Researcher: The binder covers a patch of helices, strands and loops on a bacterial SCP orthologue domain-containing protein from Actinospica acidithermotolerans.
The target is: MDRKELAAAVRESVRAFAQKVPGRSVELRVPPFVAVQCVEGPRHTRGTPPNIVETDAATWLALADGSLVWADAIADGRVRASGPRSDLSAFLPL
The starting antibody Fv is: VH: QVQLQQSGAELVRPGTSVKMSCKAAGYTFTSYDIGWIKQRPGHGLEWIGDISPAFGITNYNEKFKVKATLTADTSSVTAYMQLSSLTSEDSAIYYCTRLAPSEDFYWGQGTLVTVSA VL: DIVMTQSPSSLAMSVGQKVTLSCKSSQSLPDKKNEVVLFAWYQQKPGQSPKMLVYFVSRRASGVPDRFIGSGSGTDFTLTISSVQAEDLADYFCQQYVDDTITFGAGTKLELK

Predicted structure:
């Protein structure tokens, strides 16, 4: 998979996640390609967001297609999740 | 603590090549892309390209894709950039970076390259 | 490619004055639904690597003083220093990261009078 294909796959799946789980309470980041707001709940304002999920492209794609389970990704340190609404397990795979 | 340690300054002749290194520490090397940025004195910053160390996937600025070659070695936790066919226009400070959309975008200390006849 | 045009190229100020730096992109930086705009401001002091001050247009990086205020949308972005301090003497660069390319402005040099 070349870089453009990787970027497209990440952006498309992250945007699909935000459409499936709309909201502004969680900031999902997949460096370096994309960041979205998602998940119902209190909207965070500008400044440090209260709920962050960050992971690399390979981990995100594996979560999205179901080949990696959220709990394992957290246990292995492959996902950085902080804040009380940052557990995305109920919404994955896509 | 994330650290990117770059190799030392280089004084080289026109028409030769130079290869510089960027050793990473304090994070999982395969989880983030490494970017390379050129800065000439009195000029702005120019992005050269980046590499995904896990797969060796590269992305180049069109301006630099003949000039620069990016590689990574996961066993030594080091990214490399080779510049070929050096001219005086290549005299610059070259930074390696750990790319992120957020504040987690980290910079090495820079490698000064001086191309002198 | 997106071109980032900064103004002014240099500026001399007294401590305590308000400074506004401008960065204009050659194309509107799209604010797609629920996406943040990948736009940042950097400070660079002589002999140092650039330091991120603001990311996502207006969000201050950790440890950056409240006097640094980023704003903007579309093609027009600003960095405001509400009350300049002596340690703010530096070059300031804007950066965008759209469509897998990173583009920087040419910079603004801030000097004391």
């Amino acid at each position: 998979m070349d870089r453009k294909e990787l970027a497209a796959a990440v952006r498309e799946s992250v945007r699909a996640f935000a459409q499936k789980v709309p909201g502004r309470s969680v900031e999902l980041r997949v460096p370096p390609f994309v960041a979205v707001q998602c998940v119902e709940g209190p909207r965070h304002t500008r400044g440090t967001p209260p709920n962050i999920v960050e992971t690399d492209a390979a981990t995100w794609l594996a979560l999205a297609d179901g080949s990696l389970v959220w709990a394992d990704a957290i246990a292995d340190g492959r996902v950085r999740a902080s804040g009380p609404r940052s557990d995305l397990s109920a919404f994955l795979p896509l | 603590q994330v650290q990117l340690q770059q190799s030392g300054a280089e004084l080289v002749r026109p028409g030769t090549s130079v290869k510089m290194s960027c050793k990473a520490a304090g994070y999982t090397f395969t989880s983030y892309d490494i970017g390379w940025i050129k800065q000439r004195p009195g000029h702005g910053l120019e992005w050269i390209g980046d590499i995904s160390p896990a797969f060796g996937i590269t992305n180049y600025n069109e301006k630099f894709k003949v000039k620069a070659t990016l590689t990574a070695d996961t066993s030594s936790v080091t990214a490399y950039m080779q510049l070929s066919s050096l001219t005086s226009e290549d005299s610059a400070i070259y930074y390696c970076t750990r790319l992120a959309p957020s504040e987690d975008f980290y910079w090495g200390q820079g490698t000064l390259v001086t191309v002198s006849a | 490619d997106i071109v980032m045009t900064q103004s002014p190229s240099s500026l001399a100020m007294s401590v305590g004055q308000k400074v506004t730096l401008s960065c204009k992109s050659s194309q509107s930086l799209p604010d797609k639904k629920n996406e943040v705009v990948l736009f940042a401001w950097y400070q660079q002091k002589p002999g140092q690597s650039p330091k991120m001050l603001v990311y996502f247009v207006s969000r201050r990086a950790s440890g950056v003083p409240d006097r640094f205020i980023g704003s903007g949308s579309g093609t027009d972005f600003t960095l405001t220093i509400s009350s300049v301090q002596a340690e703010d003497l530096a070059d300031y660069f804007c950066q965008q990261y759209v469509d897998d390319t990173i583009t920087f402005g040419a910079g603004t040099k801030l000097e004391l009078k």
What holds them together?

Modeller: Every structure and outcome here is a computational prediction, not a measurement. Numbering is sequential along each chain; binder residues carry VH or VL, and the rest are the target's. Acidic binder side chains meet Arg3, Arg11 and Arg15, CDR-H3 covers Pro31 and Pro32, and CDR-L1 pairs its backbone with a target strand.

Researcher: What do VH Y32L, D33Q and S102N do alongside VL Y97M?

Modeller: The variant ranks worse, with no reliable placement on the target. It removes the side chains linking VH Tyr32 to Glu54, and VH Asp33 and VL Tyr97 to Arg3, though no single loss can be blamed.

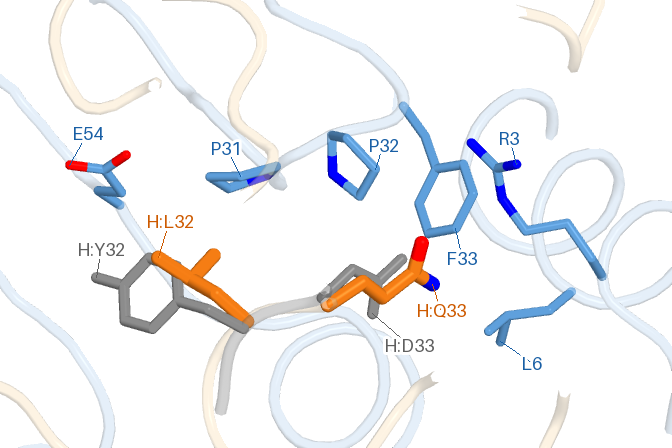
VH D33Q and Y32L near Arg3, Pro32 and Glu54, with old side chains gray, new ones orange and target residues blue. In every panel, a dashed line is a polar contact in that particular model; only those that persist from model to model count as bonds in the text.

Researcher: And VH S31N with VL K32E and D100F?

Modeller: Predicted binding is weaker, and the pose is uncertain. Reversing VL Lys32's charge should suit nearby Arg15, but the variant also replaces VH Ser31, hydrogen-bonded to Asp56, and VL Asp100, salt-bridged to Arg11.

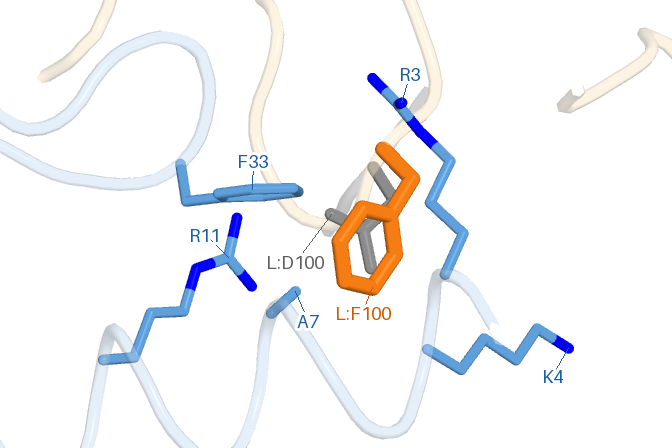
VL D100F near Arg3, Ala7 and Arg11.

Researcher: What about VH S31R and D33R, both in CDR-H1?

Modeller: The pair is predicted to be deleterious, leaving no dependable pose. Replacing VH Asp33 with arginine plausibly turns attraction to Arg3 into repulsion.

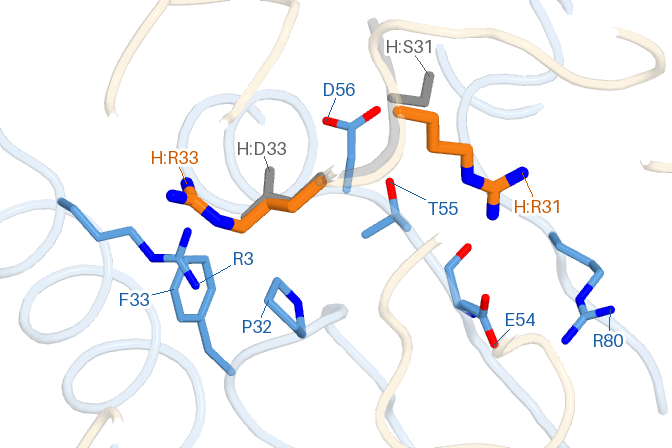
VH S31R and D33R laid onto the earlier pose, near Arg3 and Asp56.

Researcher: How does the framework change VL Y55F fare?

Modeller: It is predicted to be neutral and is not kept. Both rings only graze Arg29, so the hydroxyl seems dispensable.

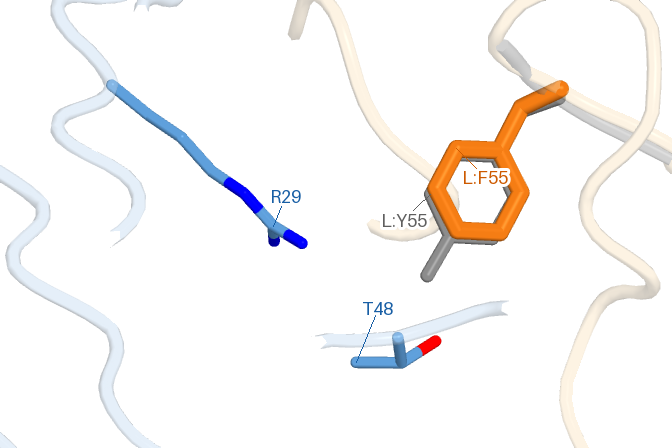
VL Y55F near Arg29 and Thr48.

Researcher: And VL E35D, in CDR-L1?

Modeller: It ranks worse, without a trustworthy pose. The glutamate forms a salt bridge with Arg15 and rests against Val34 and Val36. Aspartate keeps the charge but is one carbon shorter, so reach probably matters.

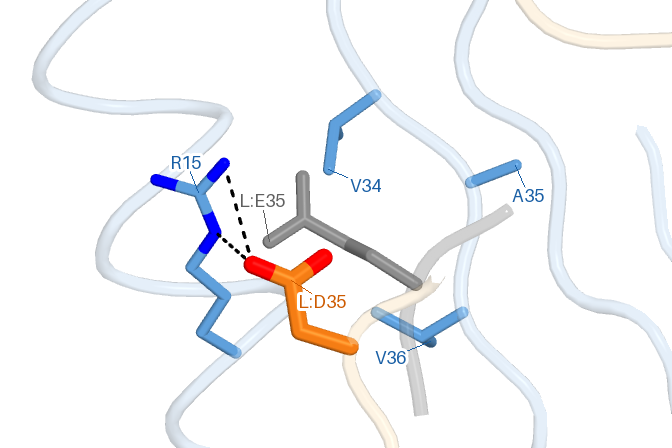
VL E35D near Arg15, Val34 and Val36.

Researcher: What of VH N59S with VL F56K, Y97F and D100P?

Modeller: Predicted binding is weaker, and the binder's position is unclear. VH Asn59 and VL Tyr97 originally contact Arg3, VL Asp100 pairs with Arg11, and VL Phe56 skims the strands. Their effects cannot be separated.

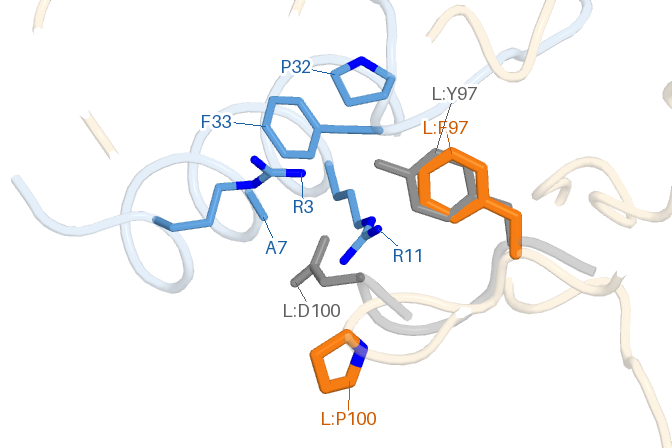
VL D100P and Y97F laid onto the earlier pose, near Arg3, Arg11 and Pro32.

Researcher: What does VL Y55L do?

Modeller: It is predicted to be deleterious, with no settled pose. The tyrosine's faint contact with Arg29 hardly explains that. Since phenylalanine is tolerated, the ring may support the binder's own structure.

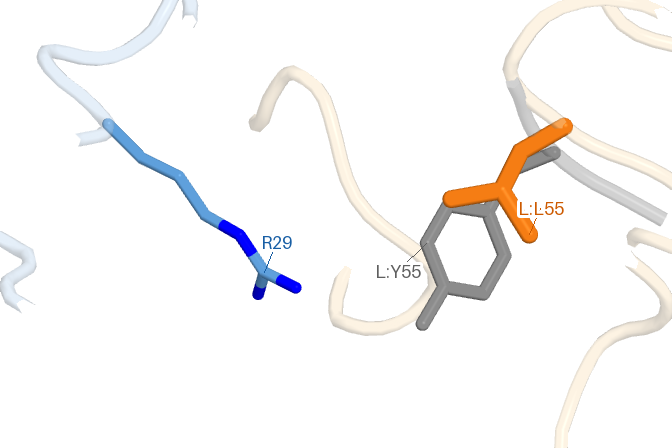
VL Y55L near Arg29.

Researcher: And VL D100N, in CDR-L3?

Modeller: Predicted binding is stronger, making this the best design so far. The salt bridge to Arg11 becomes a hydrogen bond. A neutral polar partner apparently suffices, though the contacts don't explain the gain.

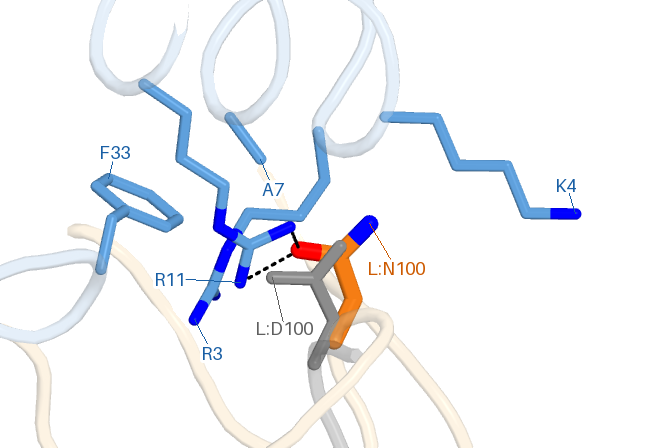
VL D100N near Ala7 and Arg11.

Researcher: Building on that, what about VH P101M with VL V36K and Y97S?

Modeller: The variant ranks far better, and all three changes carry forward. VH Met101 extends proline's coverage of Pro31 and Pro32 to Phe33, Val34 and Ala35, a nonpolar stretch suited to a flexible, greasy side chain. VL Lys36 keeps the backbone bond to Ala35 and adds contact with Gln37. VL Ser97 gives up tyrosine's bond to Arg3, while the neighbouring VL Val98 backbone gains one to Arg11. The credit cannot be divided.

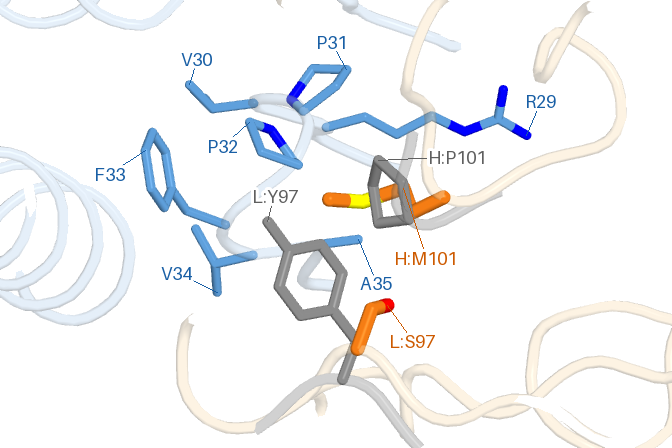
VH P101M and VL Y97S near the stretch from Arg29 to Ala35.

Researcher: What happens with VL S97L?

Modeller: It ranks worse. Leucine presses against Pro32, which serine only brushes, but VL Val98 loses its backbone bond to Arg11. The extra bulk may shift CDR-L3.

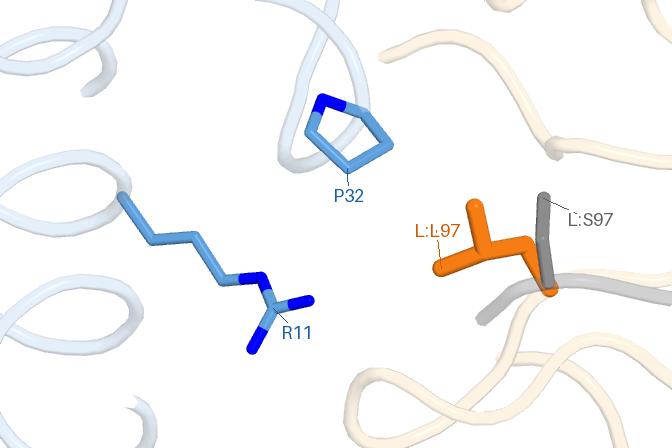
VL S97L near Arg11 and Pro32.

Researcher: And VH F55R, N59I and D104T with VL N100S?

Modeller: Together they are predicted to be deleterious. VH Arg55 trades phenylalanine's contact with Ala58 for likely repulsion from Arg78, and VH Thr104 loses the salt bridge to Arg80. VH Ile59 adds contact with Leu6, and VL Ser100 exchanges Arg11 for Arg3 and Lys4, apparently without compensating.

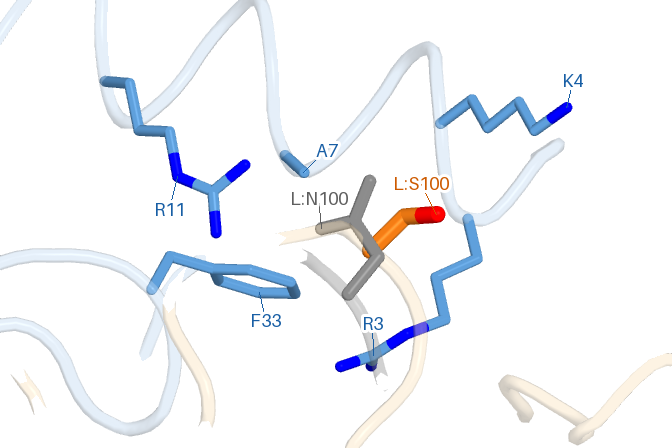
VL N100S near Arg3, Lys4 and Arg11.

Researcher: How do VH M101W and VL E35Y do?

Modeller: Predicted binding is much weaker. The tryptophan reaches Arg29 and Val30 but leaves Phe33, and VH Tyr32 loses its bond to Glu54. VL Tyr35 still lies against Val34 and Val36 but forfeits the Arg15 salt bridge. Either change could be responsible.

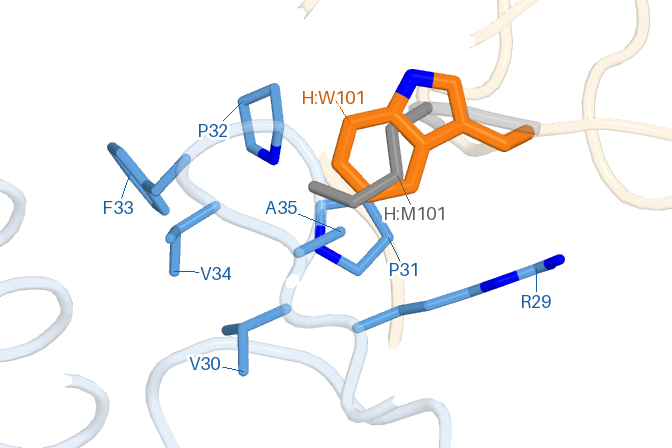
VH M101W near Arg29 through Ala35, with the old binder laid onto the new pose.

Researcher: What about VH L99W and M101F with VL Y55D?

Modeller: This variant ranks far worse and has no credible pose. Two large rings may crowd CDR-H3 around Pro31 and Pro32, but the framework ring at VL position 55 also disappears, so the cause is uncertain.

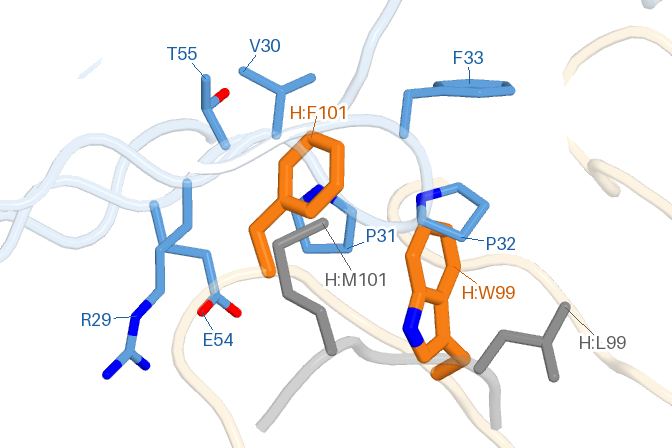
VH M101F and L99W laid onto the earlier pose, near Pro31, Pro32 and Phe33.

Researcher: And VH F105D in CDR-H3 with VL K33E in CDR-L1?

Modeller: They are predicted to be beneficial, giving the best design so far. Neither position contacts the target consistently, before or after. Elsewhere, the VH Met101 backbone gains a bond to Arg29 and VH Tyr32 settles against Pro31 and Glu54, while VH Asp104 leaves both Arg80 and the like-charged Glu54. The effect looks indirect, perhaps through loop shape or added negative charge facing an arginine-rich surface.

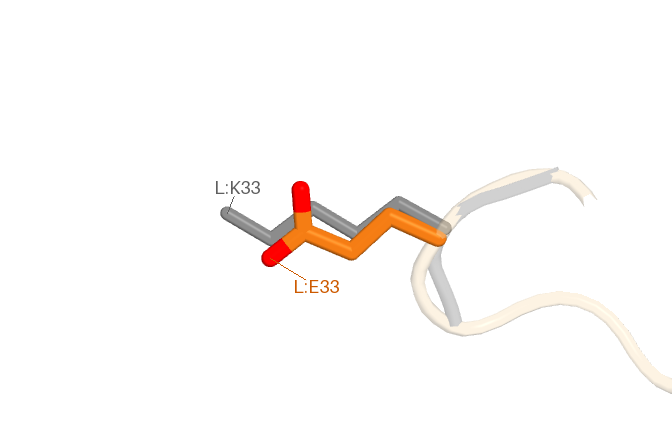
VL K33E, with no target residue close enough to draw.

Researcher: From there, what do VH I57L and VL K36L, D99V and N100D do?

Modeller: Predicted binding is stronger, and all four are kept. VL Leu36 retains the backbone bond to Ala35 and lies against Glu27 instead of Gln37. VL Asp100 restores the Arg11 salt bridge, although asparagine ranks better in the earlier single change. VH Leu57 still contacts Arg3, and VL position 99 still only grazes Arg11. No one change can claim the gain.

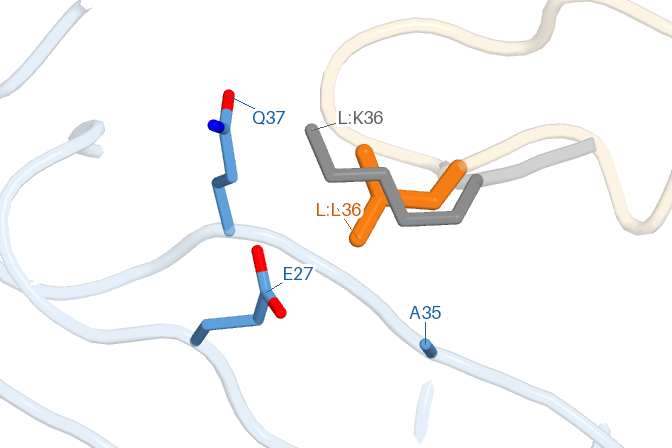
VL K36L near Glu27, Ala35 and Gln37.

Researcher: And VH L57W with VL L36F and D100W?

Modeller: The variant ranks far worse. VH Trp57 leaves Arg3 for Leu6, Ala58 and Leu61, VL Phe36 spreads onto Val36 and Gln37, and VL Trp100 abandons Arg11 for Arg3 and Lys4. VH Tyr32 loses Pro31 and Glu54, suggesting that the added bulk displaces the binder.

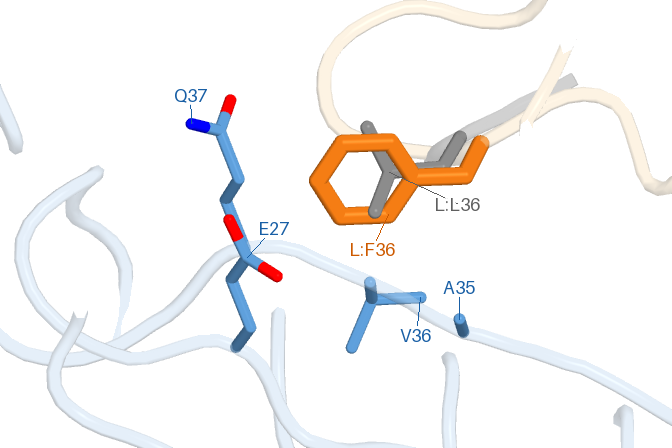
VL L36F near Glu27, Ala35, Val36 and Gln37.

Researcher: Which design is best overall?

Modeller: The one with VH I57L, P101M and F105D and VL K33E, V36L, Y97S and D99V, with VL Asp100 back as it began. It ranks far better than the start, and its interface is confidently modelled.
Its sequence is: VH: QVQLQQSGAELVRPGTSVKMSCKAAGYTFTSYDIGWIKQRPGHGLEWIGDISPAFGLTNYNEKFKVKATLTADTSSVTAYMQLSSLTSEDSAIYYCTRLAMSEDDYWGQGTLVTVSA VL: DIVMTQSPSSLAMSVGQKVTLSCKSSQSLPDKENELVLFAWYQQKPGQSPKMLVYFVSRRASGVPDRFIGSGSGTDFTLTISSVQAEDLADYFCQQSVVDTITFGAGTKLELK

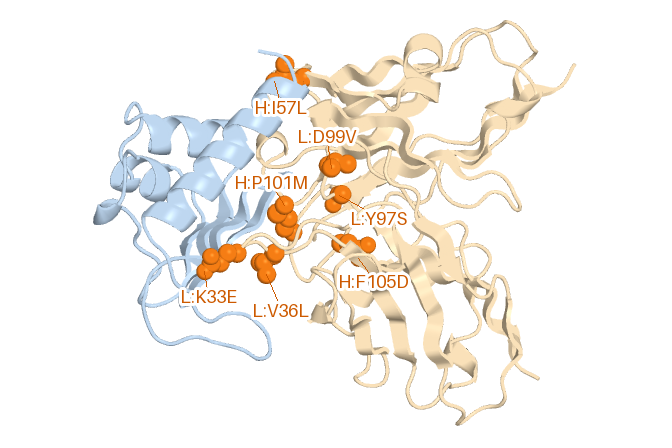
The final complex, with the target pale blue, the binder pale orange and side chains that differ from the start as orange spheres.

Researcher: So what does this target want?

Modeller: The predictions favor acidic or polar partners for its arginines: VH Asp33 and Asp50 at Arg3, full-length VL Glu35 at Arg15, and asparagine or aspartate at VL position 100 for Arg11. The best design also lays flexible VH Met101 along Arg29 to Val34, bonds VH Tyr32 to Glu54, and pairs the VL Asn34 and Leu36 backbones with Gln37 and Ala35. Serine is favored over leucine at VL position 97, and an aromatic ring at VL position 55. The predictions argue against shortening VL Glu35 and, from combined changes only, against new positive charges facing arginines or bulky rings at VH positions 57, 99 and 101 and VL position 100.